# Substitutions in a nanobody against an ArsR-type domain

The target is an HTH arsR-type domain-containing protein from Actinomycetes.

Target sequence: MCYTFPVLALAALADPVRREIVELLAVGECTAGAIAQRFPVSRPAVSRHLRVLREAGLVTSRVTGRNRLYALDRAPLAELDGWLDGFRPLSPAGGPAGRLDALDTEIRRGRRQRRAAGAGDVDDRTA

Starting nanobody, numbered sequentially rather than by an antibody scheme: EVQLVESGGGLVQAGGSLRLSCVASGITISTHSIAWYRQPPGNERDWVATIRDERTYYADSVKGRFTVSRDNAKNTLYLQMNSLEPEDTATYYCWDNQEMIWGQGTLVTVSS

A model of the two together, with the target as the first chain:
């Protein structure tokens, strides 16, 4: 069986705070303290979210000094994406044009996600 | 102690191919989740590919063009890059998810 459906990762990502933590870790590794500064939740709540993410295989951790660093492991995300890809309605299904359209869509999605990650420091010029 | 050393970068024309190597020491590469990342000039590092539990995973932007492989006897990870495009220009890094270490990187430049 080439794919294992990542049921724990899907369940972990149902929580909006955990989705935002994953987005933050997609930029680089962070301490729990740095993560807590981004959310209006307690330090114990952040730690519980990180434990759920770690148990789901989405996050690894390593002790550094008196802090614990957390990093994203993208493997469960890629497994989920692979499963979802089988349901996408490609107009010329299985054809070269359909595959090129799907690739182009994912490139634009990746750019939006990088922009959204950078948007966390965007000074809203409308103010 | 734990080290990842990338090599194989260079200048290549669009449409060309290049094979990167990541030699690991201080760990057994086959028991770790190891990834390739790339950092285009002036941009953040982007995930490229991961090998974990004998499975390989790819960012959509490289699927079908890039292939990760491993030589356990040499404790070395490879990234075979085909059909290169100018957008693939970046410094490529090896990353160990468990040890949270980066290699020093190897520069790939794809010219028109």
């Amino acid at each position: 069986m080439c794919y294992t459906f990542p049921v724990l990762a899907l369940a972990a990502l149902a929580d909006p705070v955990r989705r935002e933590i994953v987005e933050l870790l997609a930029v680089g590794e962070c301490t729990a303290g740095a993560i807590a500064q981004r959310f209006p939740v307690s330090r114990p709540a952040v730690s519980r979210h990180l434990r759920v993410l770690r148990e789901a295989g989405l996050v690894t951790s390593r002790v550094t000094g008196r802090n614990r660093l957390y990093a994203l492991d993208r493997a469960p995300l890629a497994e989920l994406d692979g499963w979802l890809d089988g349901f996408r309605p490609l107009s010329p299904a299985g054809g070269p044009a359909g595959r090129l359209d799907a690739l182009d869509t994912e490139i634009r999605r990746g750019r939006r996600q990088r922009r959204a990650a950078g948007a966390g420091d965007v000074d809203d010029r409308t103010a | 102690e734990v080290q990842l050393v990338e090599s194989g970068g260079g200048l290549v024309q669009a449409g060309g191919s290049l094979r990167l190597s990541c030699v690991a020491s201080g760990i057994t590469i086959s028991t770790h989740s190891i990834a390739w990342y790339r950092q285009p000039p002036g941009n953040e590092r982007d995930w490229v590919a991961t090998i974990r539990d004998e499975r390989t995973y790819y960012a959509d932007s490289v699927k079908g063009r890039f292939t990760v492989s491993r030589d356990n006897a040499k404790n070395t990870l490879y990234l075979q890059m085909n059909s290169l495009e100018p957008e693939d220009t970046a410094t490529y890094y090896c990353w160990d998810n468990q040890e949270m270490i980066w290699g020093q990187g190897t520069l790939v430049t794809v010219s028109s």

Every structure and outcome here comes from computer prediction, and none has been confirmed by experiment.

## Candidate 1: R55L and W95G

The binder's R55, in CDR2, forms a salt bridge with the target's E79, while W95, in CDR3, grazes the target's E29 and A71. The candidate is predicted to bind far more weakly than the starting design.

No reliable binding arrangement emerges. Leucine cannot pair with a carboxylate, and glycine removes a large ring that may support CDR3, so either substitution could be responsible.

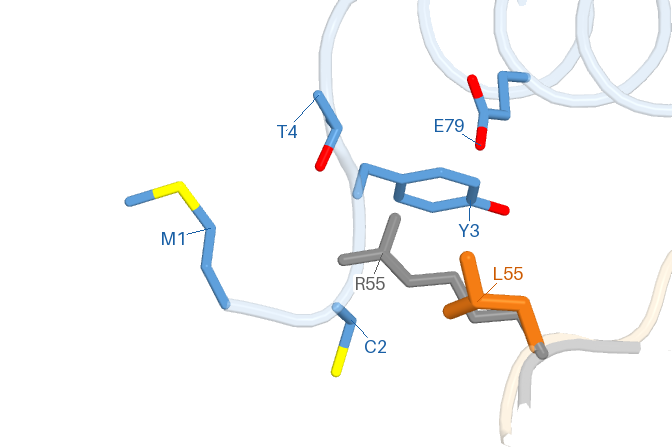
R55L overlaid on the earlier pose near target M1, C2, Y3, T4 and E79, with the old side chain gray, the new one orange and target residues blue. These views use one predicted model apiece and draw its polar contacts as dashes; the text follows the consensus of the predictions, so the two can differ.

## Candidate 2: S33N

S33, in the binder's CDR1, hydrogen bonds to D73 in a target loop. The calculation strongly disfavors asparagine here.

The nanobody's placement becomes uncertain. Asparagine can also donate a hydrogen bond, but it may be too long for a spot that suits a small hydroxyl.

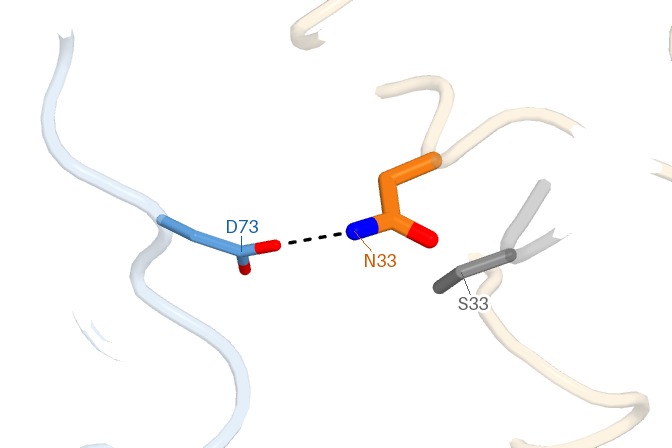
S33N beside target D73.

## Candidate 3: R52F

The binder's R52, in CDR2, forms a salt bridge with target D73, hydrogen bonds to the backbone of G57, and lies against D73, A75 and P76. With phenylalanine, predicted binding is much worse.

The complex cannot be modelled with confidence. A ring offers packing surface but neither charge nor hydrogen bond donors, which probably leaves D73 and G57 poorly served.

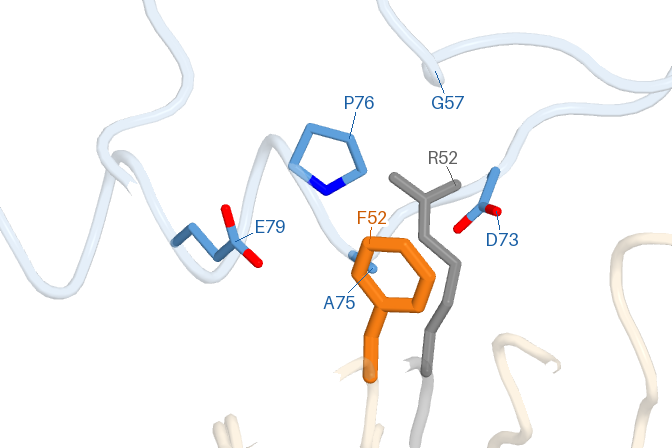
R52F with target G57, D73, A75, P76 and E79.

## Candidate 4: I34M

The binder's I34, in CDR1, has no consistent contact with the target. This candidate is predicted to bind better and becomes the best design so far, so M34 carries forward.

Methionine makes no lasting contact either, but the pose shifts. This position usually faces the nanobody core, so repacking may reposition the loops, though the contacts themselves do not explain the gain.

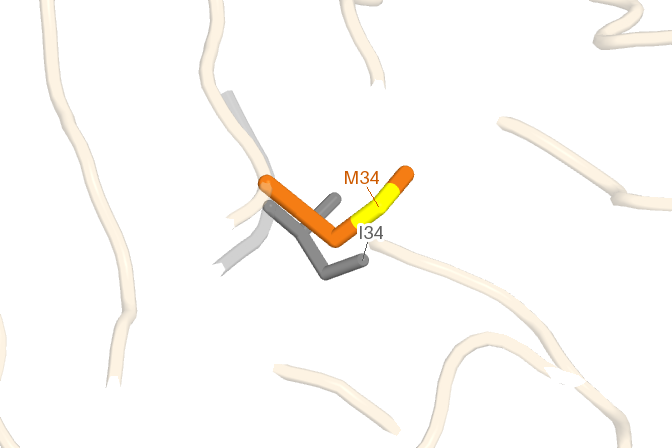
I34M, with no target residue close enough to be drawn.

## Candidate 5: R52N

In the M34 design, the binder's R52 still engages target G57, D73 and A75. Asparagine is predicted to bind far more weakly than the best design so far.

No dependable pose is found. As phenylalanine also fares badly, neither polarity nor bulk alone seems able to replace arginine's reach and charge.

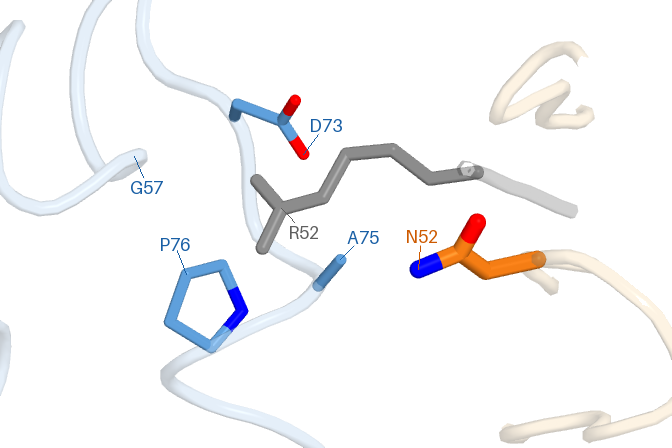
R52N with target G57, D73, A75 and P76.

## Candidate 6: R52K and N97R

The binder's R52 pairs with target D73. N97, in CDR3, rests against that same aspartate and hydrogen bonds to T60 and the backbone of L72. The pair of substitutions is heavily disfavored by the calculation.

The binding geometry is left unresolved. Lysine keeps the charge but lacks arginine's flat, branched donor group, and R97 may crowd the target's strands. Their effects cannot be separated.

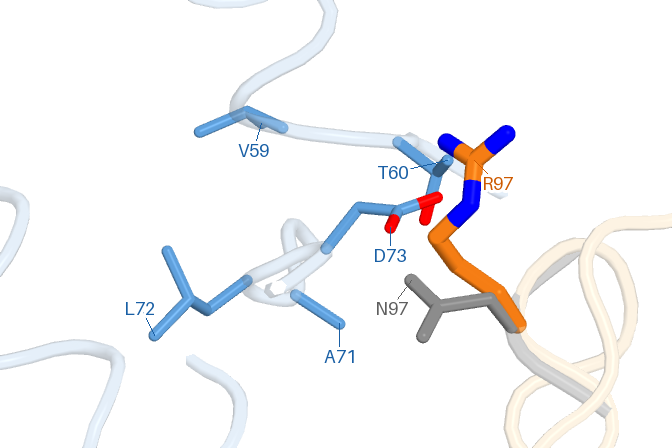
N97R overlaid on the earlier pose, with target V59, T60, A71, L72 and D73.

## Candidate 7: R52I and N97T

The binder's R52 and N97 both touch target D73, with hydrogen bonds to G57 and to T60 and L72, respectively. This combination is predicted to bind much worse.

It yields no trustworthy complex. Isoleucine gives up the salt bridge, and threonine, though polar, may not reach the partners of asparagine's amide.

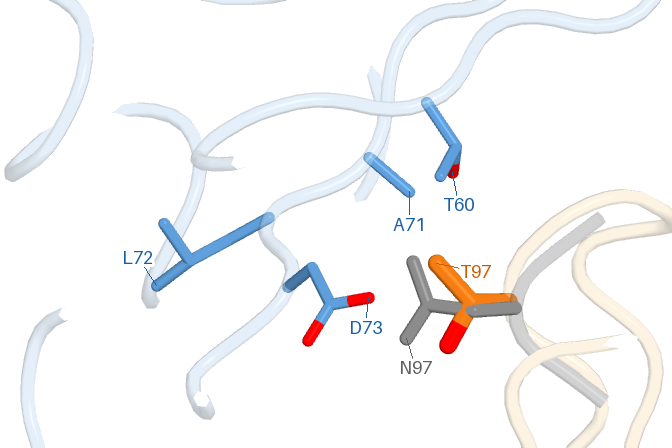
N97T overlaid on the earlier pose, with target T60, A71, L72 and D73.

## Candidate 8: R52H and N97L

Again the substitutions replace the binder's salt bridge to target D73 and its amide beside T60 and L72. Predicted binding weakens sharply.

The docking is too uncertain to read contacts from. Histidine is short and mostly neutral, and leucine's side chain cannot hydrogen bond, so both plausibly contribute.

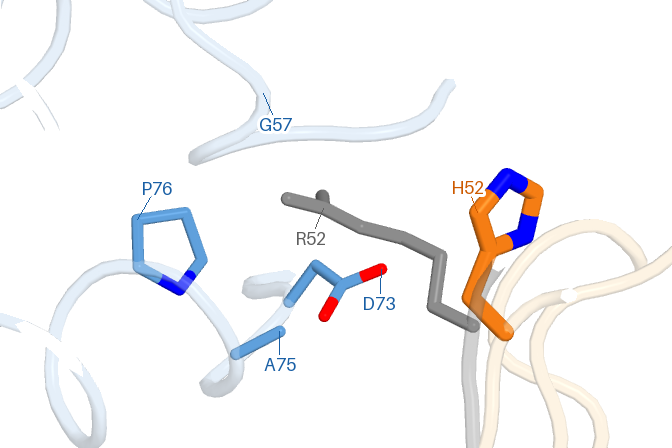
R52H overlaid on the earlier pose, with target G57, D73, A75 and P76.

## Candidate 9: R52Y and Y57W

Alongside the binder's R52, which holds target D73, its CDR2 neighbor Y57 lies across the helix residues A75, A78 and E79 and hydrogen bonds to E79. The calculation strongly disfavors the candidate.

No convincing pose results. Tryptophan is larger and lacks the hydroxyl, but losing R52 could suffice, so this says little about position 57.

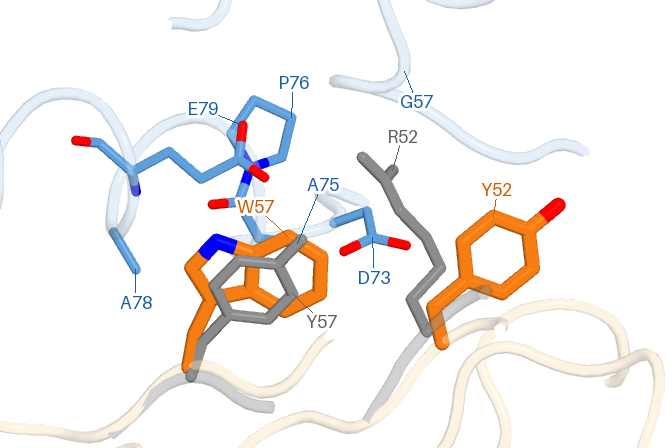
Y57W and R52Y overlaid on the earlier pose, with target G57, D73, A75, P76, A78 and E79.

## Candidate 10: N97L

Here the only change is to the binder's N97, which bonds to target T60 and L72 and touches D73. Leucine is predicted to bind far more weakly.

The nanobody has no well-defined placement. Leucine is close to asparagine in size and shape, which suggests that the polar amide is what matters.

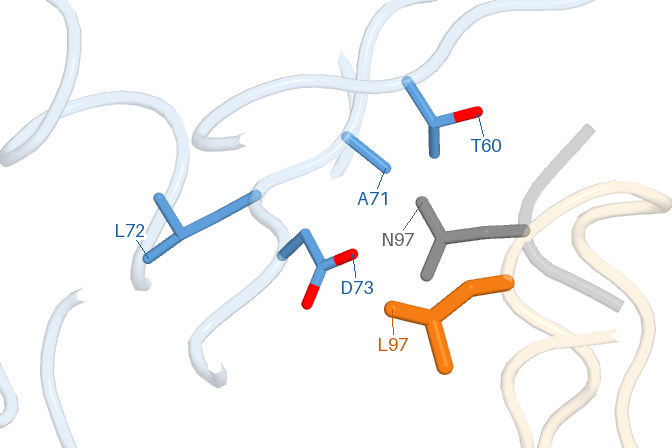
N97L with target T60, A71, L72 and D73.

## Candidate 11: N97D

The binder's N97 holds its neutral amide among target T60, L72 and D73. With aspartate, the design is predicted to bind much worse.

The modelled complex is again unreliable. Aspartate preserves the shape but loses the donor group and would put a negative charge beside D73, where repulsion is likely.

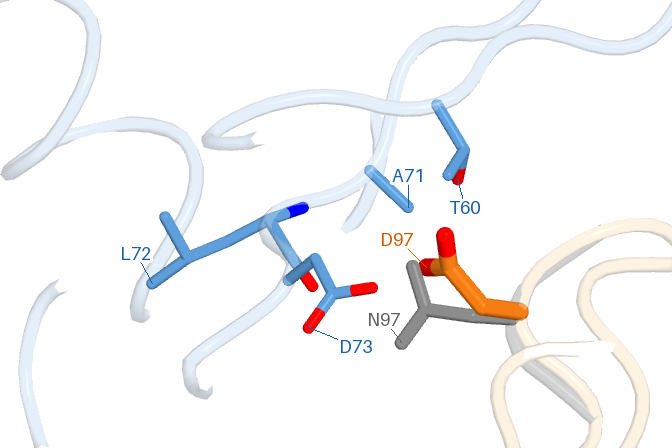
N97D overlaid on the earlier pose, with target T60, A71, L72 and D73.

## Candidate 12: S33P and Y57F

The binder's S33 hydrogen bonds to target D73, and its Y57 hydrogen bonds to E79 while covering A75 and A78. Together, the substitutions are strongly disfavored by the calculation.

No clear binding mode appears. Each removes a hydroxyl facing an acidic residue, and proline may also distort CDR1, so the cause remains ambiguous.

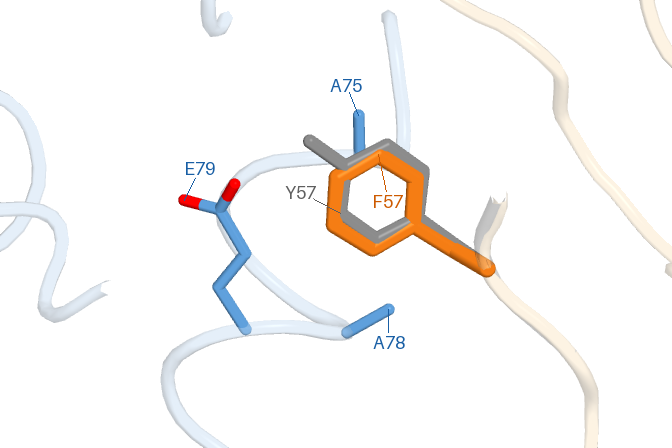
Y57F overlaid on the earlier pose, with target A75, A78 and E79.

## Candidate 13: E99Y and M100I

In the binder's CDR3, E99 makes a salt bridge and a backbone hydrogen bond with target R62. M100 spreads over the strand residues T60, S61, R62, L69, Y70 and A71. The candidate is predicted to bind far more tightly and becomes the best design so far, with both substitutions joining M34.

Y99 keeps the backbone bond and lies against R62. I100 retains S61, L69, Y70 and A71, leaves T60 and R62, and reaches E29. The pose shifts, and the binder's framework residue W102 gains a hydrogen bond to E29.

An aromatic ring against arginine may be worth more than an exposed salt bridge, and the stiffer isoleucine may seat better on the strands. Neither is tested alone, so the credit belongs to the pair.

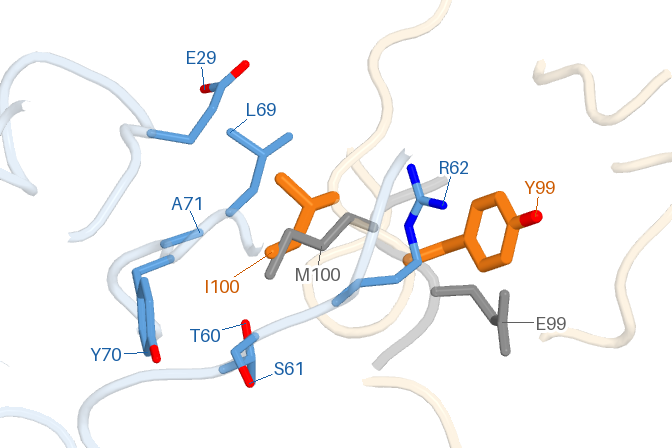
M100I and E99Y with target E29, T60, S61, R62, L69, Y70 and A71.

## Candidate 14: Y57F and I100Y

The binder's Y57 bonds to target E79 and now touches A117 as well as A75 and A78. I100 sits against E29, S61, L69, Y70 and A71. The candidate is predicted to bind much worse than the best design so far.

Its pose cannot be established. The missing hydroxyl at 57, the extra bulk at 100, or both could be the cause.

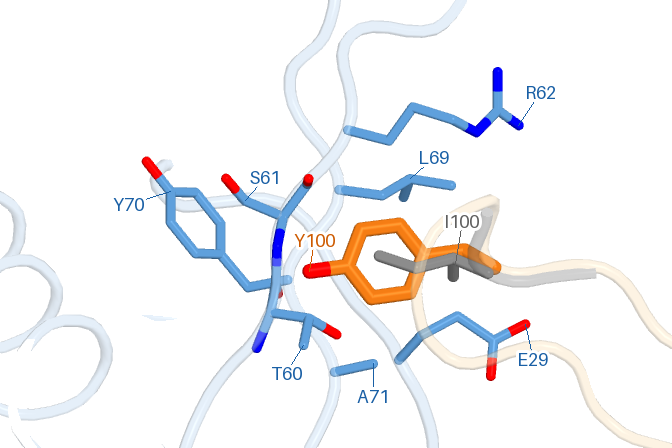
I100Y overlaid on the earlier pose, with target E29, T60, S61, R62, L69, Y70 and A71.

## Candidate 15: N97S

The binder's N97 still bonds to target T60 and L72 and rests on D73. Serine is predicted to bind far more weakly.

S97 keeps only the backbone hydrogen bond to T60. In the shifted pose, the binder's W95 and I100 meet T60, and W95 loses A71. Serine is probably too short to span the site. Together with the leucine and aspartate results, this points to a need for both the amide's length and its chemistry.

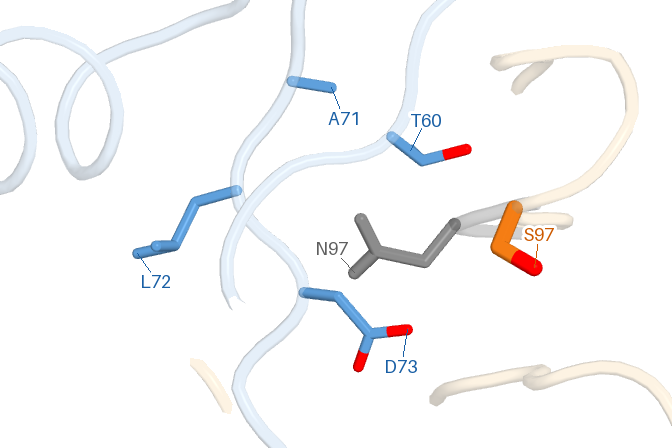
N97S with target T60, A71, L72 and D73.

## Candidate 16: Y58F and I100F

The binder's Y58, in CDR2, only brushes target A119 and D123, while I100 contacts E29, S61, L69, Y70 and A71. The calculation disfavors this candidate by a wide margin.

F58 has no consistent contact, and F100 picks up T60 and R62 but leaves E29. The pose shifts, and the binder's W95 loses A71. N97 gains a hydrogen bond to D73 but loses its packing there and its bond to L72. The larger ring at 100 may displace CDR3, although Y58F cannot be ruled out.

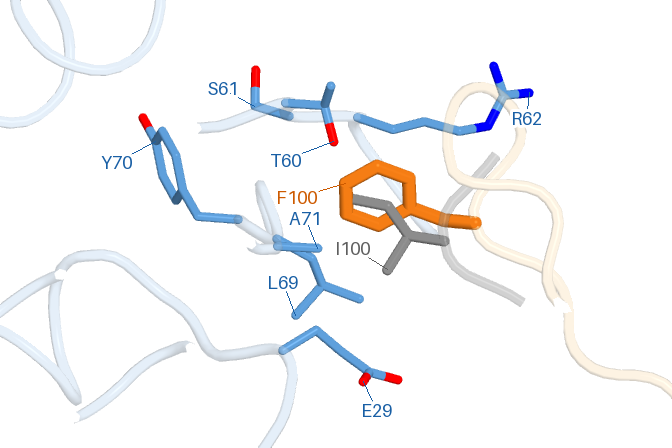
I100F with target E29, T60, S61, R62, L69, Y70 and A71.

## The best design and what the target wants

Candidate 13, carrying I34M, E99Y and M100I, is the best overall. It is predicted to bind far better than the starting nanobody, with moderate confidence in the modelled interface.

Final sequence: EVQLVESGGGLVQAGGSLRLSCVASGITISTHSMAWYRQPPGNERDWVATIRDERTYYADSVKGRFTVSRDNAKNTLYLQMNSLEPEDTATYYCWDNQYIIWGQGTLVTVSS

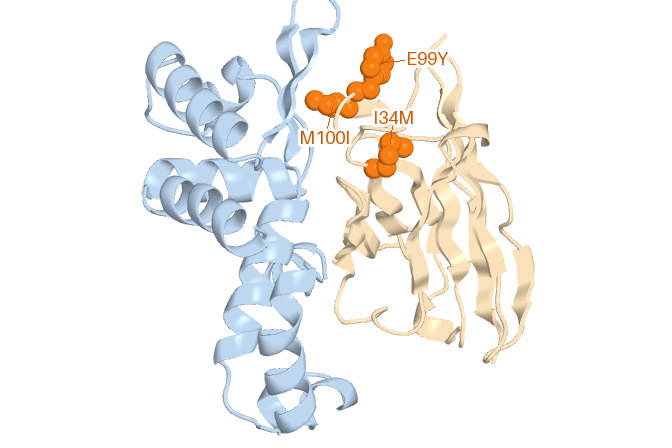
The whole final complex, with the target pale blue, the binder pale orange and side chains that differ from the start as orange spheres.

The predictions favor a precise polar arrangement around target D73: a small hydroxyl at binder position 33, arginine at 52, and asparagine at 97, which also links T60 and L72. Single substitutions support all three.

Along the target's strands, the calculation favors binder Y99 against R62 together with I100 against L69, Y70 and A71, with W95 and W102 reaching E29. Methionine at 34 appears to help indirectly. On the helix, the favored design keeps R55 and Y57 facing E79, and framework Y37 and W47 meeting R74, though none of these is tested alone.

The predictions argue against removing the charge at 52, enlarging 33, or making 97 shorter, hydrophobic or acidic. More tentatively, since these changes only appear in pairs, they also discourage aromatic rings at 100 and losing the hydroxyl at 57.